Client: My target is a phage protein from Actinomycetota, possibly a single domain of it: MTAPLLEQLTAIADQEGLPIAVGLFTDSPAPATYLVATPLSDVFDVFADNRPGVEIEEVRLAVFTTGNYLTTRDRLTRGLLDADLTVTARRYVGFEADTGYHHYAIDVASHHQY

My starting minibinder is: QRERERERRRLERERRRVARLGRRAIRKQRGKNPFLAANVRRALDILLSQPPSASIVAFHAKLFEKVLQ

The two are predicted to dock like this:
Amino acid sequence: MTAPLLEQLTAIADQEGLPIAVGLFTDSPAPATYLVATPLSDVFDVFADNRPGVEIEEVRLAVFTTGNYLTTRDRLTRGLLDADLTVTARRYVGFEADTGYHHYAIDVASHHQY
Amino acid sequence: QRERERERRRLERERRRVARLGRRAIRKQRGKNPFLAANVRRALDILLSQPPSASIVAFHAKLFEKVLQ
Repeated sequence: MTAPLLEQLTAIADQEGLPIAVGLFTDSPAPATYLVATPLSDVFDVFADNRPGVEIEEVRLAVFTTGNYLTTRDRLTRGLLDADLTVTARRYVGFEADTGYHHYAIDVASHHQY
Repeated sequence: QRERERERRRLERERRRVARLGRRAIRKQRGKNPFLAANVRRALDILLSQPPSASIVAFHAKLFEKVLQ
């Protein structure tokens, strides 16, 4: 039985000591590095529930950091691959001058064969 | 095909409505909490960068409404 994708991503972030939020990061003051997980498909009414029904199949894992985003990218990629998750895309989105954060995106898919 | 196009247009209108909520949420927070305003802007950017779907639009509506409370 495979854990829901958002639950797996939260566990990977916790293992790396990286703060993570689903949808919107609201902590203040913001950590130097944090993650936001945004579902990209099949999101309706499953955020806190492992029950059968709608399953999240793809999530954007956004990395925000004032430091070296490549180190965080590589740590996360290793954790994702170790969990048998698929990295469907990785890209540097840009530098956000008003906050001083780099924004890097990793798209992650859960692959199930029945 | 005709039903599919009508549904797509409906989702586009809803996405635009939710984007307006996002811009309102940004304005509300900009003077109070600029970091939160930036995070709402990032969420809005994700909404606008994706093809419209009912679940994604609803997800973002809930986020922006929570900020506007």

Where does it sit?

Consultant: Against a sheet and its neighbouring loops. On the binder's second helix, F35 touches target A30 and Y34, N39 hydrogen-bonds to Y34 and the F25 backbone, R42 forms a salt bridge with E96, and I46 meets T38. On its third helix, I56 touches target L40, F59 covers V22, G23 and P39, and L63 lies against G23 and L24. All structures and binding effects here are computational inferences, not observations.

Client: Is the F59V mutant worth synthesizing for tighter binding?

Consultant: No, it probably binds worse. The ring spans target V22, G23 and P39, which valine may be too short to do. The mutant has no reliably modelled position, so the starting design remains our reference.

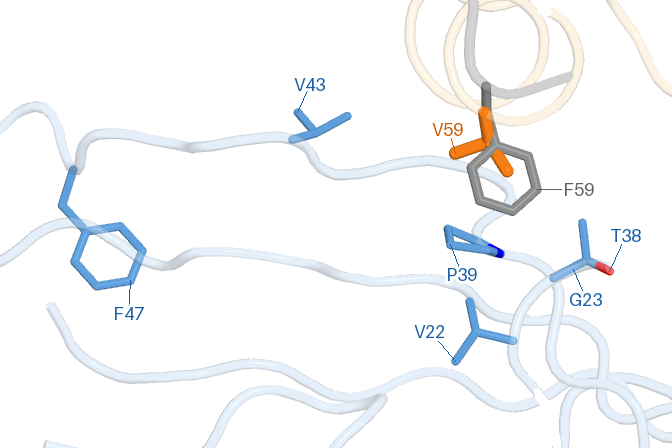
F59V near target V22, G23 and P39, with the old side chain gray, the new one orange and target residues blue. These views use one predicted model apiece and draw its polar contacts as dashes; the discussion ignores those that don't recur across predictions.

Client: Does N39Q favour or disfavour binding?

Consultant: It is predicted to favour binding and becomes the reference. Glutamine keeps the hydrogen bond to the target's F25 backbone, gives up the one to Y34 and touches L24. Its extra carbon may let the amide reach the backbone while the chain lies against the loop.

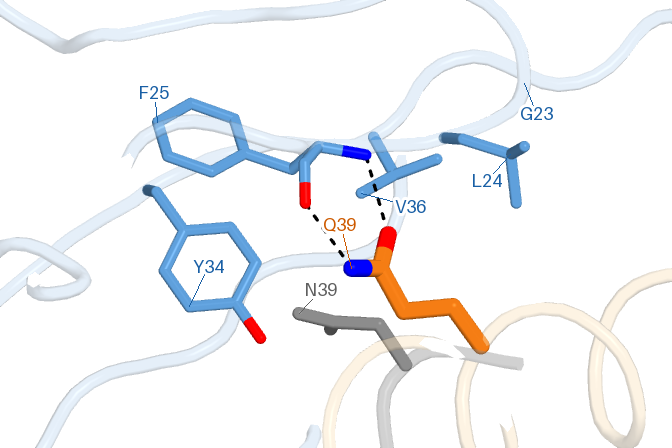
N39Q with target L24, F25 and Y34.

Client: What is the expected effect of R42H?

Consultant: It should enhance binding, and it is carried forward. Arginine contacts target F64 and pairs with E96, whereas histidine settles against R60, A62 and H103. Binder P34 and F35 also gain contacts with the loop carrying target T99. A compact ring apparently suits this spot enough to outweigh the lost salt bridge.

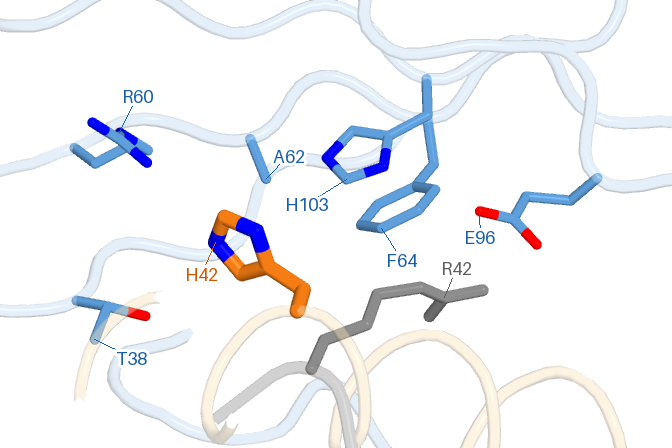
R42H with target R60, A62, F64, E96 and H103.

Client: Tighter or looser after L63I?

Consultant: Looser, by prediction, so leucine stays. Both residues touch target G23 and L24, but binder A38 and Q39 lose contacts on the sheet. Branching close to the backbone may shift how the helices sit.

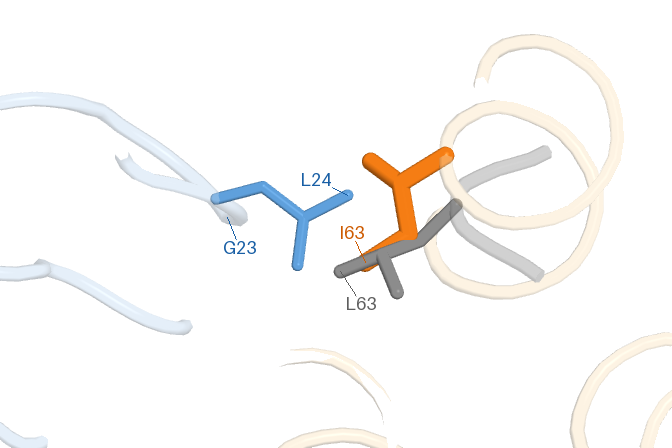
L63I beside target G23 and L24.

Client: Where does P34H belong: stronger binder, weaker binder or no change?

Consultant: Weaker binder, as modelled. Proline, at the start of the second helix, rests on target D98 and T99, while histidine keeps only D98. The small, rigid ring may fit that loop more closely, and we retain it.

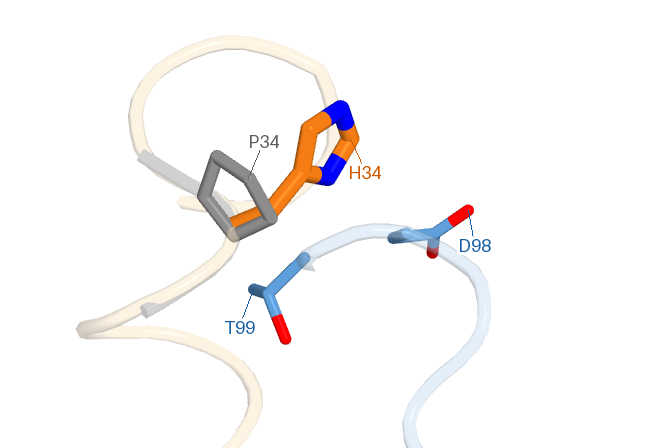
P34H beside target D98 and T99.

Client: How would you describe the impact of F35W?

Consultant: Strongly negative, most likely. Tryptophan touches the same target residues as phenylalanine, A30, Y34, T99 and Y101, so the contacts don't explain the drop. The double ring may be too bulky.

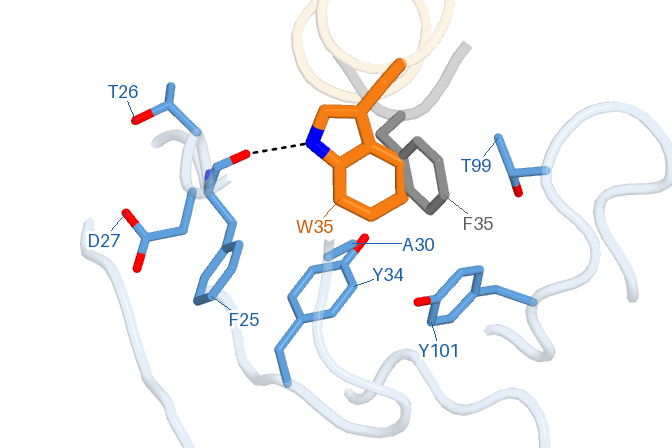
F35W among target A30, Y34, T99 and Y101.

Client: Is K66R worth making?

Consultant: Probably not; predicted binding looks unchanged. This third-helix lysine only grazes target L24. Arginine makes fuller contact, but apparently adds little at the interface's edge. The reference remains N39Q+R42H.

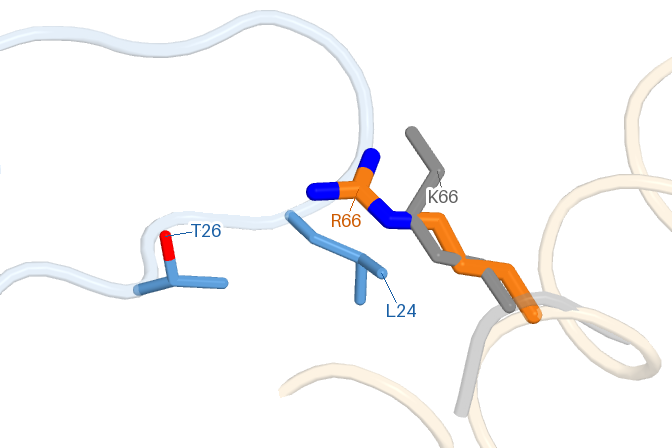
K66R near target L24 and T26.

Client: On that reference, does F59V favour or disfavour binding?

Consultant: It is computed to disfavour binding strongly. Valine loses the ring's contacts with target V22, G23 and P39 and finds no lasting replacement. Binder S55 also loses its hydrogen bond to target D42. Failure in both backgrounds suggests that this position needs reach.

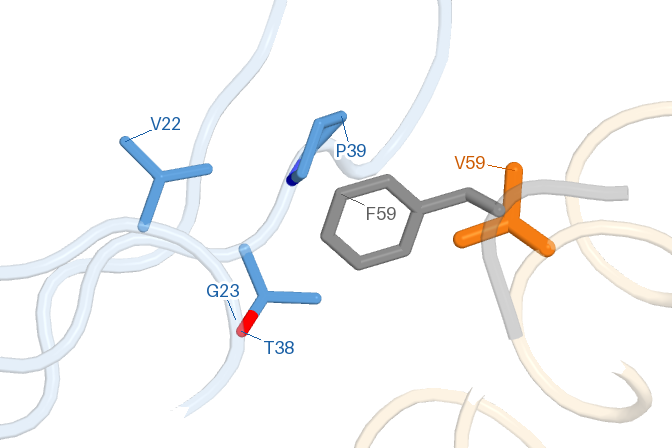
F59V with target V22, G23, T38 and P39.

Client: What should I expect from L63K?

Consultant: Much weaker predicted binding. Lysine still touches target L24 and hydrogen-bonds to the V22 backbone, but loses leucine's packing on G23, and several second-helix contacts go too. One hydrogen bond probably cannot pay for placing a charge on this nonpolar patch.

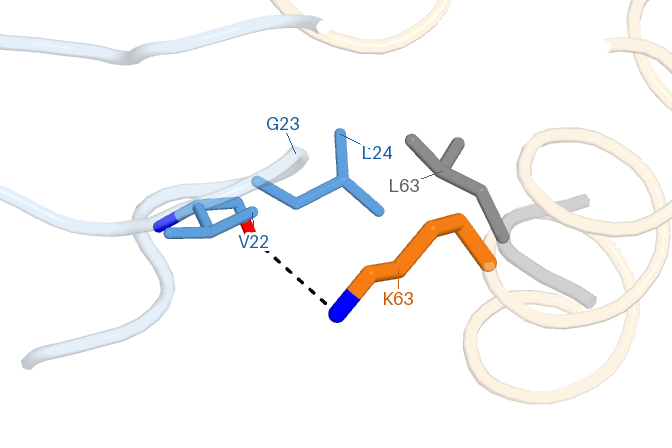
L63K with target V22, G23 and L24.

Client: Tighter or looser with I46A?

Consultant: Tighter, the predictions say, making this the new reference. Isoleucine touches target T38, L40 and R60, and alanine only T38. However, binder H42, one helical turn away, now packs against target V36 and T38 and hydrogen-bonds to T38. Removing bulk seems to let the helix settle closer to the sheet.

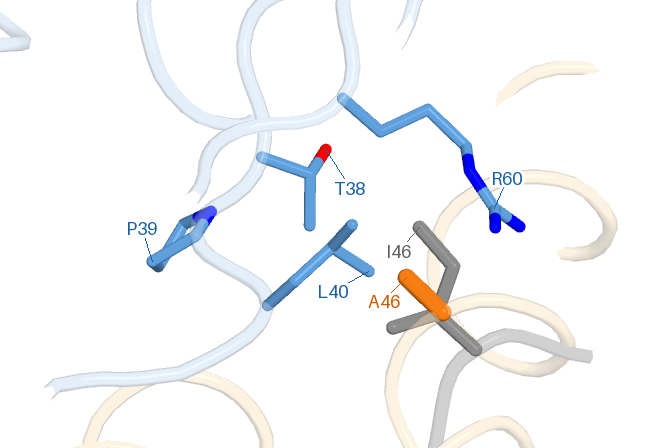
I46A with target T38, L40 and R60.

Client: Which bin for S53R: stronger, weaker or no change?

Consultant: No change is predicted, so we keep serine. From the binder's loop it hydrogen-bonds to target D42, whereas arginine just brushes S41, D42 and V43. No salt bridge forms despite the nearby acid, and the serine's bond appears dispensable.

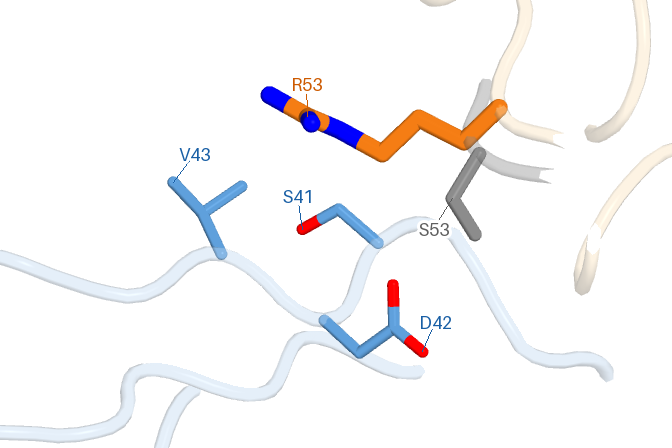
S53R near target S41, D42 and V43.

Client: What is the impact of A38R?

Consultant: Very negative, most likely. Alanine, on the second helix, sits against target F64 and E96. Arginine gains salt bridges to E96 and D98 but leaves F64. Binder P34 also loses target D98 and T99, and binder F35 loses Y101. The long side chain probably pries this end of the helix away.

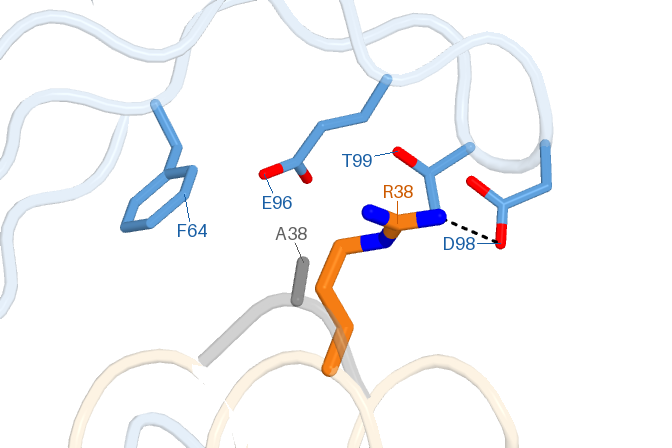
A38R with target F64, E96, D98 and T99.

Client: Would A46R be worth synthesizing?

Consultant: No, it probably binds far worse. Arginine trades alanine's contact with target T38 for one with R60, bringing positive charges together. Binder H42 loses its V36 contact and T38 hydrogen bond. Repulsion and renewed bulk plausibly both contribute, so alanine stays.

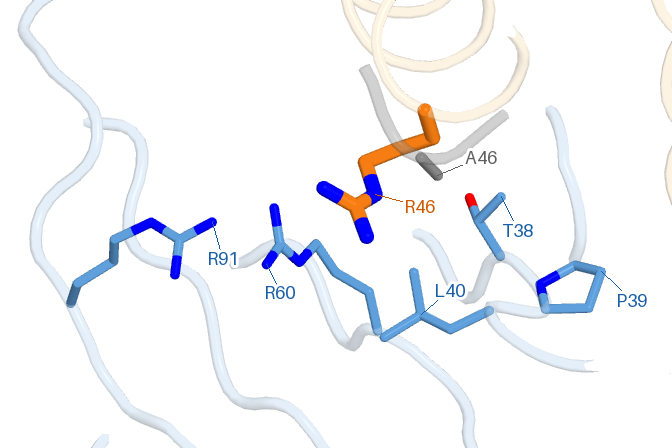
A46R with target T38, L40 and R60.

Client: Does A43T favour or disfavour binding?

Consultant: The prediction is that it disfavours binding heavily. This second-helix alanine hardly reaches target T38. Threonine presses against it, while binder F59 loses target G23. There may be little room here, and threonine is also less suited to helices.

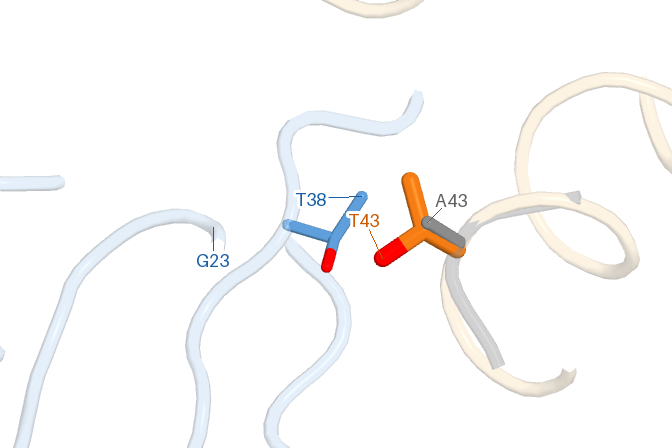
A43T near target G23 and T38.

Client: What effect is expected from F35Y?

Consultant: Essentially none, and phenylalanine stays. Tyrosine keeps target A30, T99 and Y101, though it loses Y34. The site seems to tolerate an added hydroxyl much better than tryptophan's second ring.

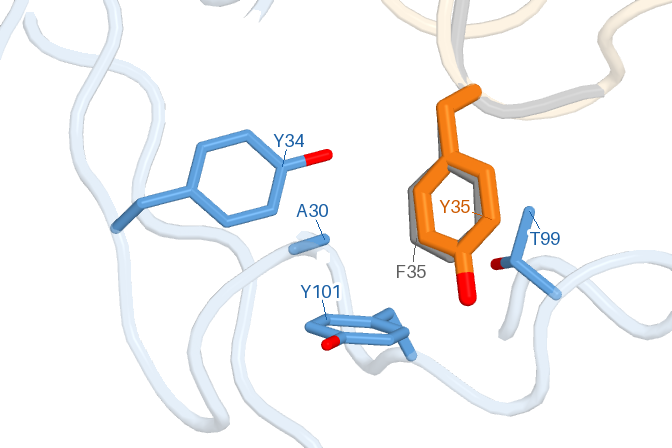
F35Y among target A30, Y34, T99 and Y101.

Client: Tighter or looser after F59Y?

Consultant: Tighter, as modelled, and it becomes the reference. Tyrosine keeps target P39 but loses phenylalanine's contacts with V22 and G23, and shows no new hydrogen bond. The contacts leave the gain unexplained, although an aromatic ring against proline is a commonly favourable pairing.

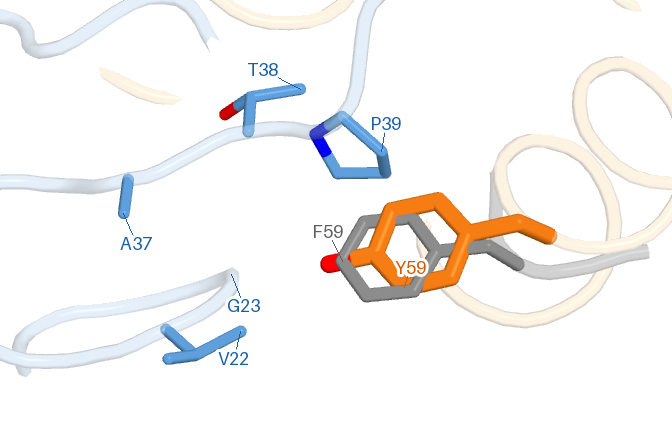
F59Y with target V22, G23 and P39.

Client: Which design comes out best overall?

Consultant: N39Q+R42H+I46A+F59Y, which is predicted to bind far better than the start, with a confidently modelled interface. Its sequence is: QRERERERRRLERERRRVARLGRRAIRKQRGKNPFLAAQVRHALDALLSQPPSASIVAYHAKLFEKVLQ

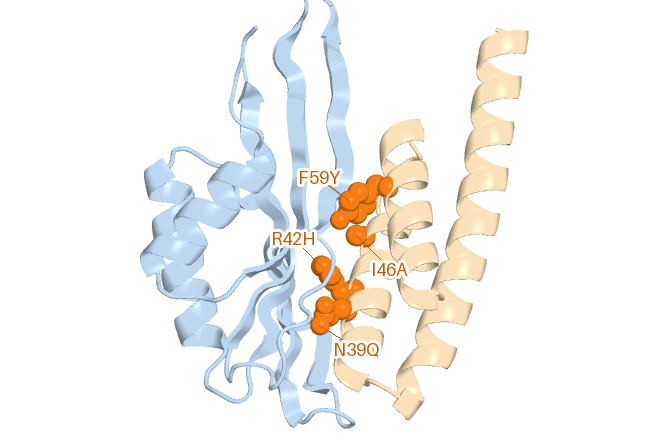
The whole final complex, with the target pale blue, the binder pale orange and the changed side chains as orange spheres.

Client: What does this target want from a binder?

Consultant: The predictions favour a second helix lying close to the sheet. They prefer proline at binder position 34 against target D98 and T99, and phenylalanine or tyrosine at 35 beside A30 and Y101. Glutamine at 39 reaches the target's F25 backbone, and histidine at 42 fits among V36, T38, R60, A62 and H103. Around these, alanines at 38, 43 and 46 appear to leave the necessary room.

On the third helix, they favour an aromatic ring at 59, preferably tyrosine, over target P39, and leucine at 63 against G23 and L24. Binder positions 53 and 66 accept arginine without benefit.

The changes to avoid are histidine at 34, tryptophan at 35, valine at 59, isoleucine or lysine at 63, and larger residues at the three alanines, including a positive charge facing target R60. Here, an added salt bridge or hydrogen bond is not expected to compensate for disturbed packing.